# Fitting a minibinder to a Rho termination factor N-terminal domain-containing protein

An exposed strand edge beside helices poses a mixed chemical problem: backbone groups need hydrogen-bond partners, hydrophobic side chains need cover, and nearby charges need water or a compatible neighbour. Such a site is found on this target, a Rho termination factor N-terminal domain-containing protein from Alphaproteobacteria. All structures and changes in binding described here are predicted, not measured.

Target sequence: MTENEIDAQKAINGFLAAIRDAAAESPAFRARLIEAMQVTVLYEGQEQFQGANPAVQAARWSKDAFCRIWGAAKVGELKATLKENDLATATDMKGMKKNDLVELLYKRALSRAEELRLA

Starting binder: NPKPPPKRRLIVIFDRSLIKKYKKKLPIITKIVVPFISVLFFDDGYVDYKVYYNDDDDNPVLVATLDYYPN

Here is the predicted structure of the unmutated complex.
Amino acid sequence: MTENEIDAQKAINGFLAAIRDAAAESPAFRARLIEAMQVTVLYEGQEQFQGANPAVQAARWSKDAFCRIWGAAKVGELKATLKENDLATATDMKGMKKNDLVELLYKRALSRAEELRLA
Amino acid sequence: NPKPPPKRRLIVIFDRSLIKKYKKKLPIITKIVVPFISVLFFDDGYVDYKVYYNDDDDNPVLVATLDYYPN
Repeated sequence: MTENEIDAQKAINGFLAAIRDAAAESPAFRARLIEAMQVTVLYEGQEQFQGANPAVQAARWSKDAFCRIWGAAKVGELKATLKENDLATATDMKGMKKNDLVELLYKRALSRAEELRLA
Repeated sequence: NPKPPPKRRLIVIFDRSLIKKYKKKLPIITKIVVPFISVLFFDDGYVDYKVYYNDDDDNPVLVATLDYYPN
């Protein structure tokens, strides 16, 4: 690596550090930067739940695979998925523990998939 | 195994409008945007990227697999 390449890399790293610091101080700025790049960024594992279509998953996966993956989700993610896909109400979920929510999600998702003929 | 396991993997999905104009340039665009993504989402440790776009049938198409190790 030449002297000029080292100097250029230092400048790029300094620029990126300034961007990081500004984005840490301003969530709105961070959001605008992400939007400008025209990408969606997910952490691995997050894409399993955010924007997931559980009916499609239930139609394509075995029950064991479905339950293993969704068993890794947080209770809040399970509840959000059930509500956002119109598969359950808060009353339906009352008093349910994580394993109960996973079983409910699979049952309701599979029924939805059969109704929509996704299998 | 010469590489440590990544602390995190990031999934990057290009907007469909970008695909229509710049499909052949996506590998270059990936190399430009990945440093920005790394400092906005993760600032220490080894990060692995899978970069996709979705085709007209909503199937993911892999553009690149990259890694970033800041140290």

Each variant is compared with the template, the best design so far. Target residues are labelled as such; all others belong to the binder.

## Phe36Tyr/Leu40Met

Phe36Tyr/Leu40Met ranks lower than the starting template. In the binder's second helix, Phe36 lies against target Phe15 and Leu16, and Leu40 against target Leu33. An added hydroxyl and a more flexible chain may suit this oily patch poorly, but the variant cannot be placed reliably.

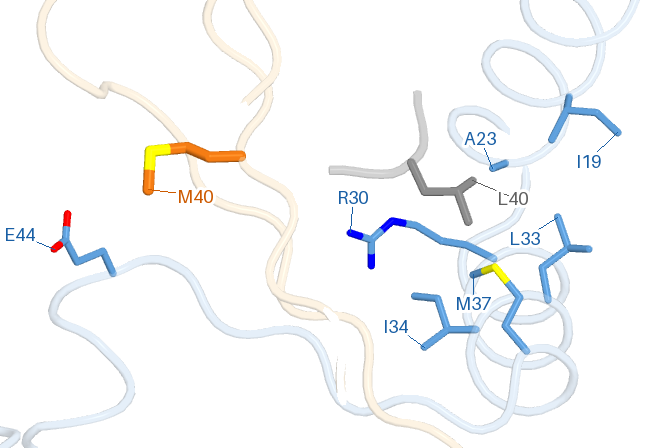
Leu40Met overlaid on the template pose near target Arg30 and Leu33, with the old side chain gray, the new orange and target residues blue. Only one of the repeated predictions is pictured each time, with dashes for its possible hydrogen bonds; a bond that most other predictions lack is treated as absent in the text.

## Val12Phe/Phe41Ile

Val12Phe/Phe41Ile is a poorer predicted binder. Val12, on the first strand, meets target Val39, while helical Phe41 covers target Ile34, Val41 and Tyr43. Crowding at 12 or lost coverage at 41 could be responsible, though the new pose is uncertain.

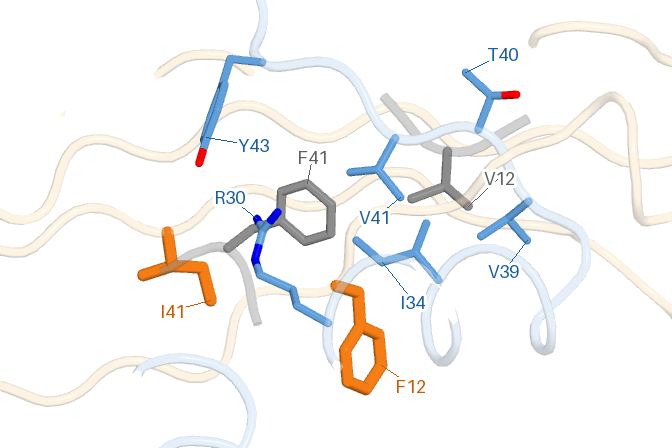
Val12Phe/Phe41Ile overlaid on the template pose near target Val39, Val41 and Tyr43.

## Asp15Glu/Val33Ala

With Asp15Glu/Val33Ala, the modelled interaction gets weaker. Loop residue Asp15 shares a backbone hydrogen bond with target Gln38, and helical Val33 grazes target Met37. No dependable pose shows what lengthening one and trimming the other does.

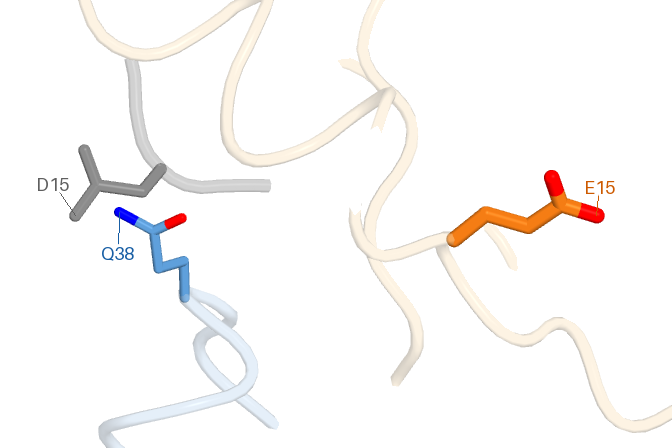
Asp15Glu overlaid on the template pose beside target Gln38.

## Arg9Ala/Asp43Glu

Arg9Ala/Asp43Glu ranks far higher and becomes the template. Ala9, on the first strand, gives up arginine's salt bridge to target Glu44 but keeps the backbone hydrogen bond. Loop residue 43 trades a glancing contact with target Arg20 for packing against target Tyr43. Elsewhere, Ile11 and Ile13 reach target Ile69, and Arg16 bonds to the backbone of target Ala59. A better-seated strand may outweigh the salt bridge, though neither mutation is isolated.

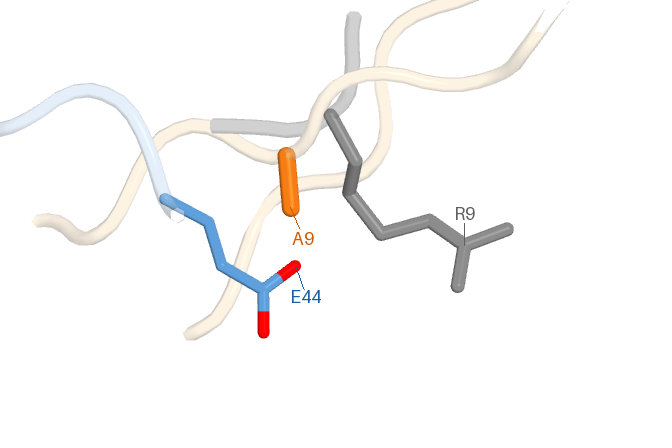
Arg9Ala beside target Glu44, with the old binder overlaid on the new pose.

## Ala9Arg/Pro35Ile

Combining Ala9Arg with Pro35Ile gives a far poorer predicted binder. In the template, Ala9 pairs with target Glu44 and helical Pro35 touches target Leu16. The variant has no trustworthy pose; restoring arginine's bulk might disturb the strand.

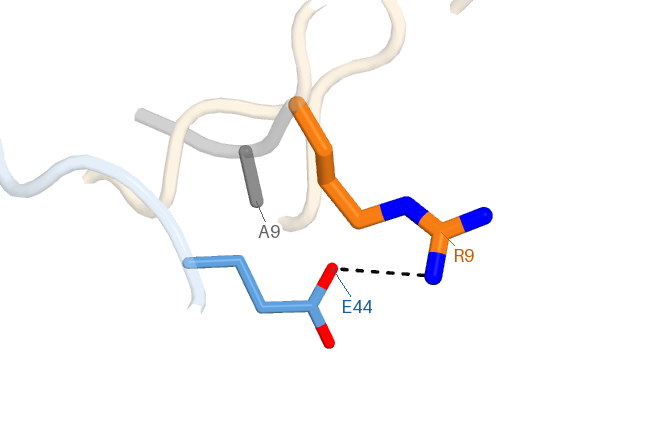
Ala9Arg beside target Glu44.

## Phe14Val/Leu40Tyr

Phe14Val/Leu40Tyr ranks far worse. It shrinks a strand residue resting on target Val39 and puts a large, polar-tipped ring where leucine meets target Leu33. Either could spoil the hydrophobic fit, but the new contacts are unresolved.

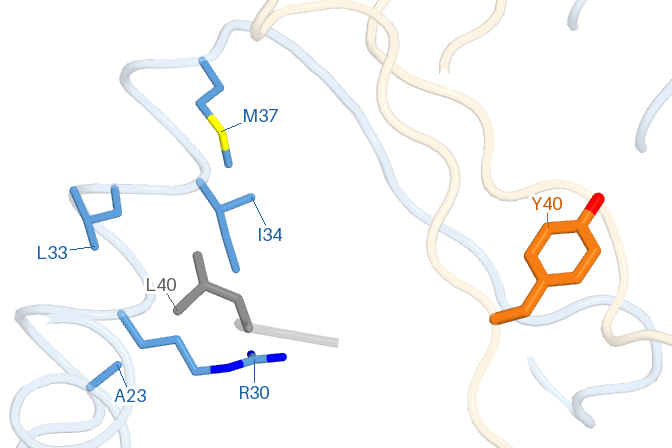
Leu40Tyr overlaid on the template pose near target Arg30, Leu33 and Ile34.

## Glu43Asp/Ala64Val

With Glu43Asp/Ala64Val, the modelled interaction gets much stronger, and both mutations are carried forward. Residue 43 loses contact with target Tyr43, and residue 64, on the third strand, has no lasting target contact before or after. Elsewhere, Ile13 gains contact with target Thr40, Leu40 packs against target Arg30, and the Val39 backbone bonds to target Arg20, while Phe36 leaves target Phe15. The mutated residues' contacts do not explain the gain; valine's preference for strands may steady the fold.

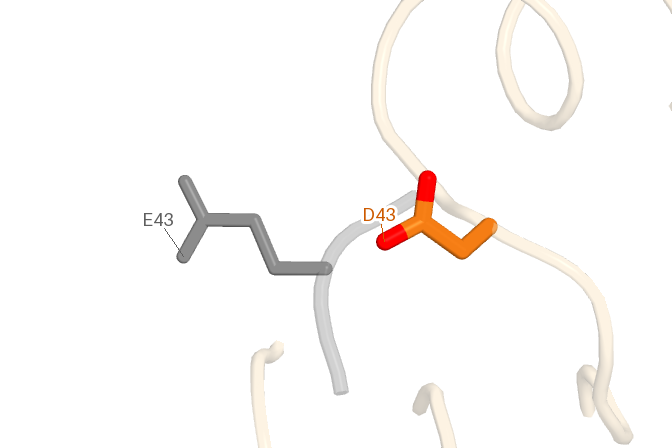
Glu43Asp with the old binder overlaid on the new pose and no target residue near enough to draw.

## Phe14His/Asp44Leu

Phe14His/Asp44Leu ranks far lower. A more polar ring replaces the one against target Val39, and a hydrophobe replaces a loop acid that brushes target Arg20. Both are plausible mismatches, but the variant's placement is too uncertain to tell.

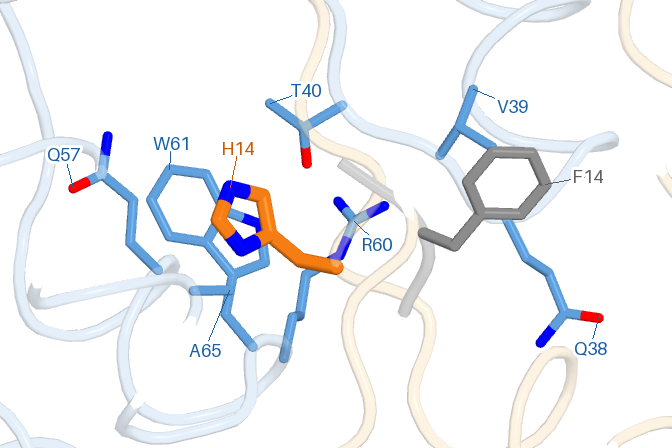
Phe14His overlaid on the template pose near target Gln38, Val39 and Thr40.

## Arg16Trp/Phe41Trp

Arg16Trp/Phe41Trp is a much poorer predicted binder. Arg16, in the first helix, hydrogen-bonds to the backbone of target Ala59, Arg60 and Trp61; Trp16 merely leans on target Arg60. Trp41 keeps most of phenylalanine's contacts, losing target Arg30 but bonding to target Tyr43. The pose shifts, perhaps because an indole cannot reproduce arginine's spread of hydrogen-bond donors.

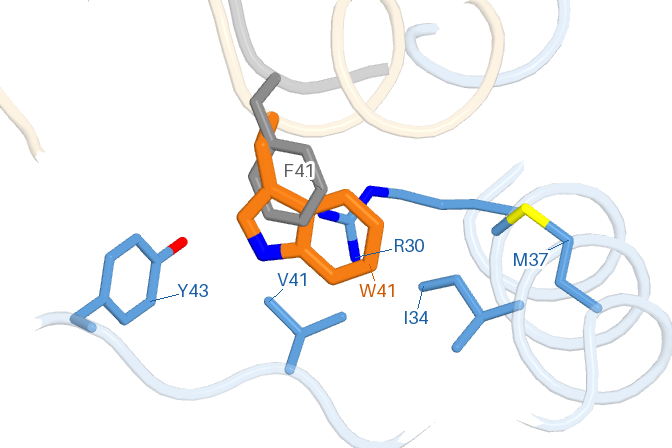
Phe41Trp among target Ile34, Val41 and Tyr43.

## Asp15Glu/Val63Ala

Under Asp15Glu/Val63Ala, the modelled interaction gets much weaker. Glu15 retains the template's salt bridge to target Arg60, but the longer acid approaches target Glu35, suggesting repulsion. Strand residue 63 loses a faint contact with target Ala65, and Ile13 stops packing against target Thr40 and Leu42.

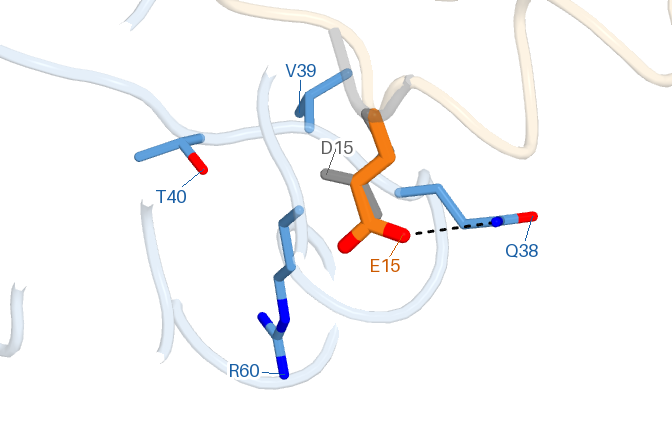
Asp15Glu near target Gln38 and Arg60.

## Asp15Asn/Asp67Ile

Asp15Asn/Asp67Ile ranks about level with the template, which stays. Asn15 keeps aspartate's backbone bond and packing without the salt bridge, while Ile67 removes a third-strand charge near target Glu44. Either these charges matter little or the effects cancel.

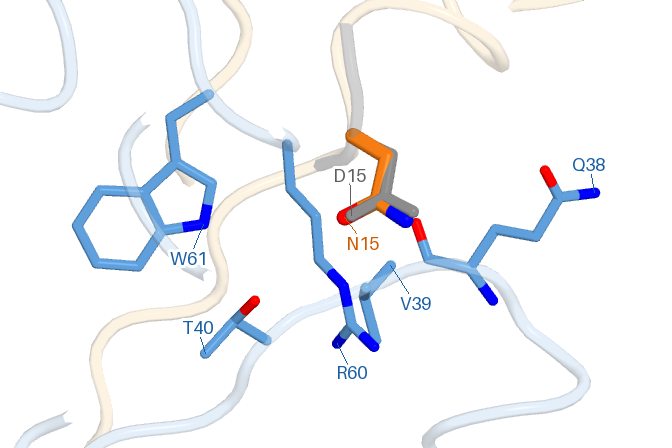
Asp15Asn near target Gln38, Arg60 and Trp61.

## Pro35Ile/Val61Thr

Pro35Ile/Val61Thr is a better predicted binder and becomes the template. Ile35 reaches target Leu16, which Pro35 no longer touches consistently. On the third strand, Thr61 preserves valine's packing against target Asp64 and Ala65 and adds hydrogen bonds to target Ser62 and Asp64, as suits a similarly shaped residue bearing a hydroxyl. Tyr52 and Asn54 also engage target Asp64, although Leu40 and Asn59 lose hydrogen bonds. Credit cannot be divided, but tolerance of Ile35 here points to arginine as the problem in Ala9Arg/Pro35Ile.

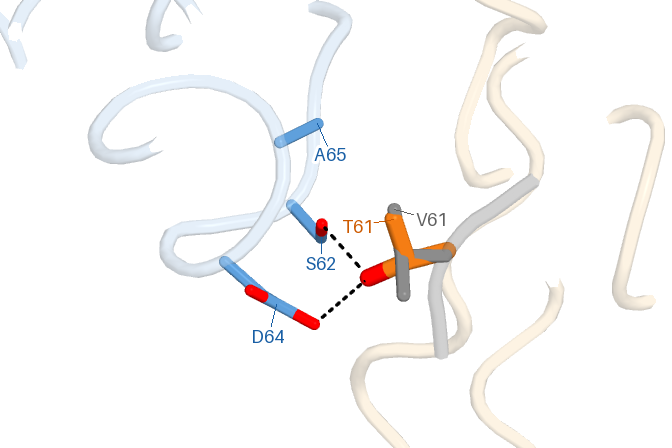
Val61Thr beside target Ser62, Asp64 and Ala65.

## Ile13Tyr/Asn59Glu

Ile13Tyr/Asn59Glu ranks much worse. Tyr13 keeps the backbone bond to target Thr40 but loses isoleucine's contacts with target Leu42 and Ile69, and Arg16 loses its bond to target Arg60. The ring probably fits this hydrophobic cluster badly. Loop residue 59 also gives up light contacts with target Ser62 and Lys63.

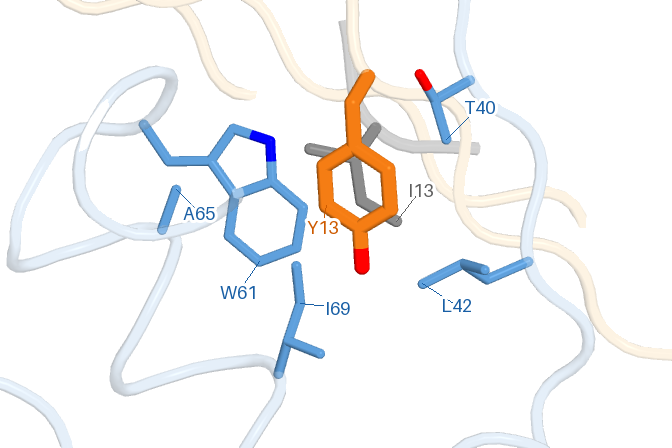
Ile13Tyr among target Thr40, Leu42, Trp61 and Ile69.

## Pro5Glu/Asp15Lys

Pro5Glu/Asp15Lys makes the modelled interaction far weaker. Loop position 5 has no persistent target contact in either form. Lys15 loses the salt bridge and packing with target Arg60, and neighbouring Arg16 sheds hydrogen bonds. Since neutral asparagine appears tolerated, lysine's positive charge or length is the likelier cause.

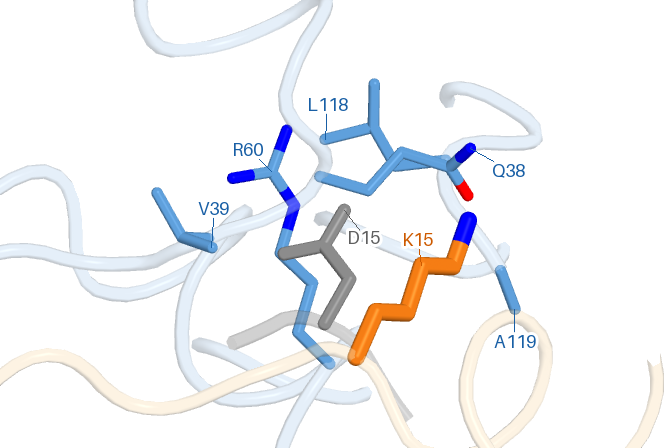
Asp15Lys near target Gln38 and Arg60.

## Ile37Thr/Asp43Glu

Ile37Thr/Asp43Glu leaves predicted binding about the same and is not kept. Helical Thr37 still meets target Val41 but loses target Met37, perhaps offset by new contacts from Val33 and Val39. Neither acid at 43 holds a target contact, which hints that the earlier gains owe more to Ala9 and Val64.

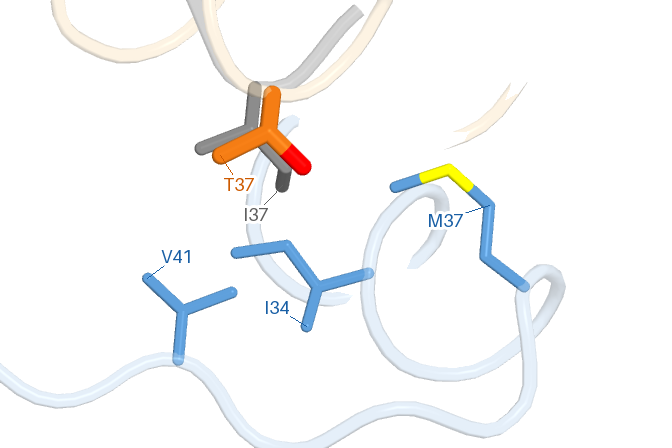
Ile37Thr near target Ile34, Met37 and Val41.

## Ile13Lys/Ser17Lys

Ile13Lys/Ser17Lys is a far poorer predicted binder. Lys13 loses contact with target Trp61 and Ile69, and helical residue 17 no longer skims target Gln38. The binder shifts, and Ala9 unpairs from target Glu44. The cost of burying a charge at 13 is a likely reason.

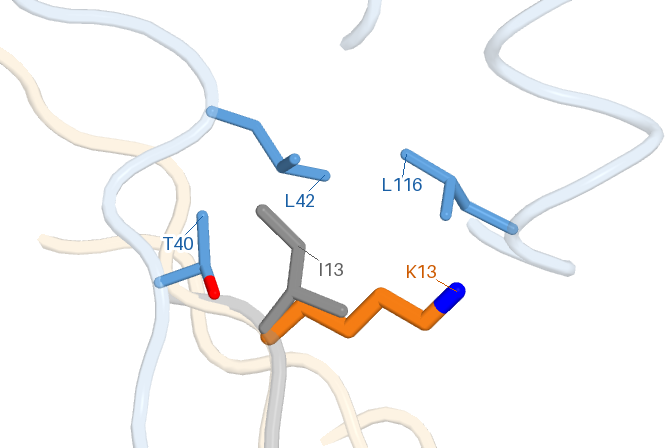
Ile13Lys near target Thr40 and Leu42, with the old binder overlaid on the new pose.

## Leu40Tyr/Phe41Tyr

Leu40Tyr/Phe41Tyr ranks lower. Where leucine nestles against target Arg30 and Leu33, Tyr40 only grazes target Arg30 and Ile34. Tyr41 keeps target Val41 and Tyr43 but loses target Arg30 and Ile34. The larger, more polar pair seems to sit less snugly against the target helix.

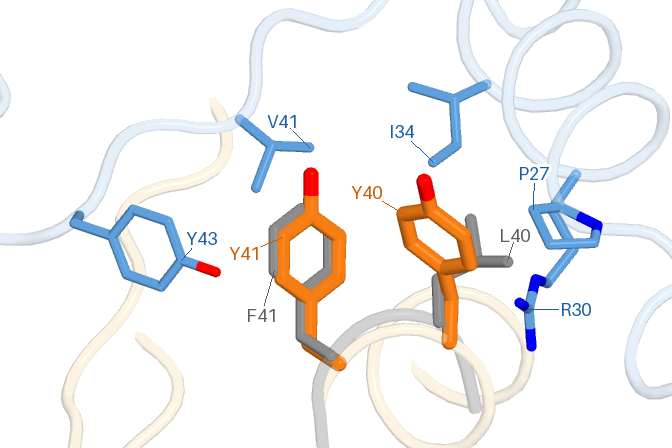
Leu40Tyr/Phe41Tyr near target Arg30, Ile34 and Tyr43, with the old binder overlaid on the new pose.

## Asp15Asn/Phe36Leu

With Asp15Asn/Phe36Leu, the ranking is essentially unchanged, and the template stands. Asn15 again forfeits only the salt bridge. Leu36 keeps target Met37 but loses target Phe15 and Leu16; a new contact between Leu40 and target Ile34 may compensate.

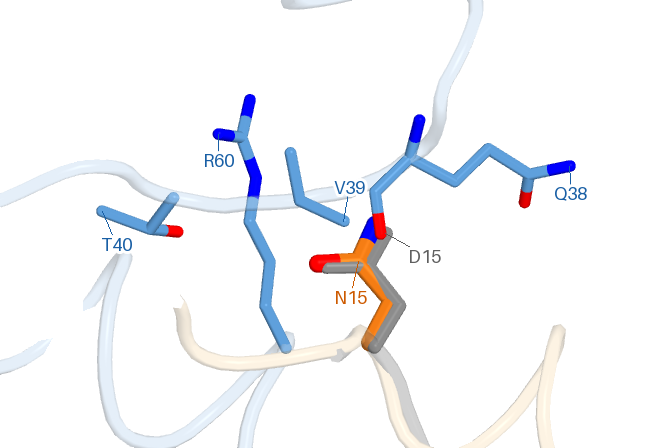
Asp15Asn beside target Gln38 and Arg60.

## Arg9Ala/Pro35Ile/Val61Thr/Ala64Val

The best design carries these four net mutations and ranks far higher than the start, with a confidently predicted interface.

Final binder: NPKPPPKRALIVIFDRSLIKKYKKKLPIITKIVVIFISVLFFDDGYVDYKVYYNDDDDNPTLVVTLDYYPN

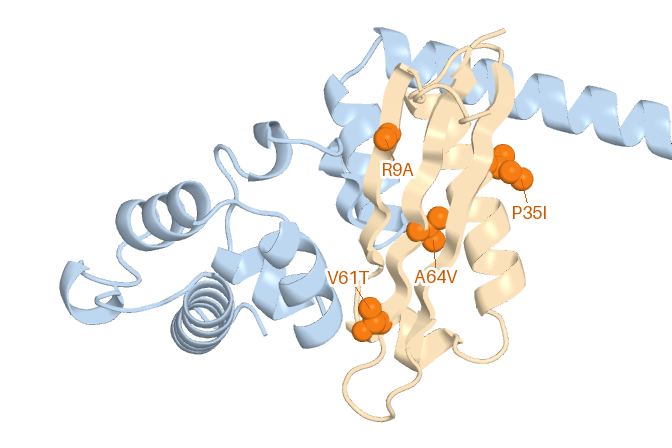
The final complex, with the target pale blue, the binder pale orange and side chains that differ from the start as orange spheres.

## What this target wants

The predictions favor a binder strand whose backbone, from residues 9 to 15, pairs with target Glu44, Leu42, Thr40 and Gln38. They favor small alanine at 9, branched isoleucine at 13, a short aspartate or asparagine at 15, and arginine at 16 to bond with the target backbone.

On the second helix, they favor hydrophobic side chains, notably Leu40 and Phe41, with some latitude at 36 and 37. Hydrogen-bonding groups at 52, 54 and 61 suit target Asp64, and Val64 may help indirectly.

Because the mutations come in pairs, blame is inferred, but the predictions argue against arginine at 9, tyrosine or lysine at 13, smaller or polar replacements for Phe14, long charged residues at 15, tryptophan at 16 and tyrosine at 40.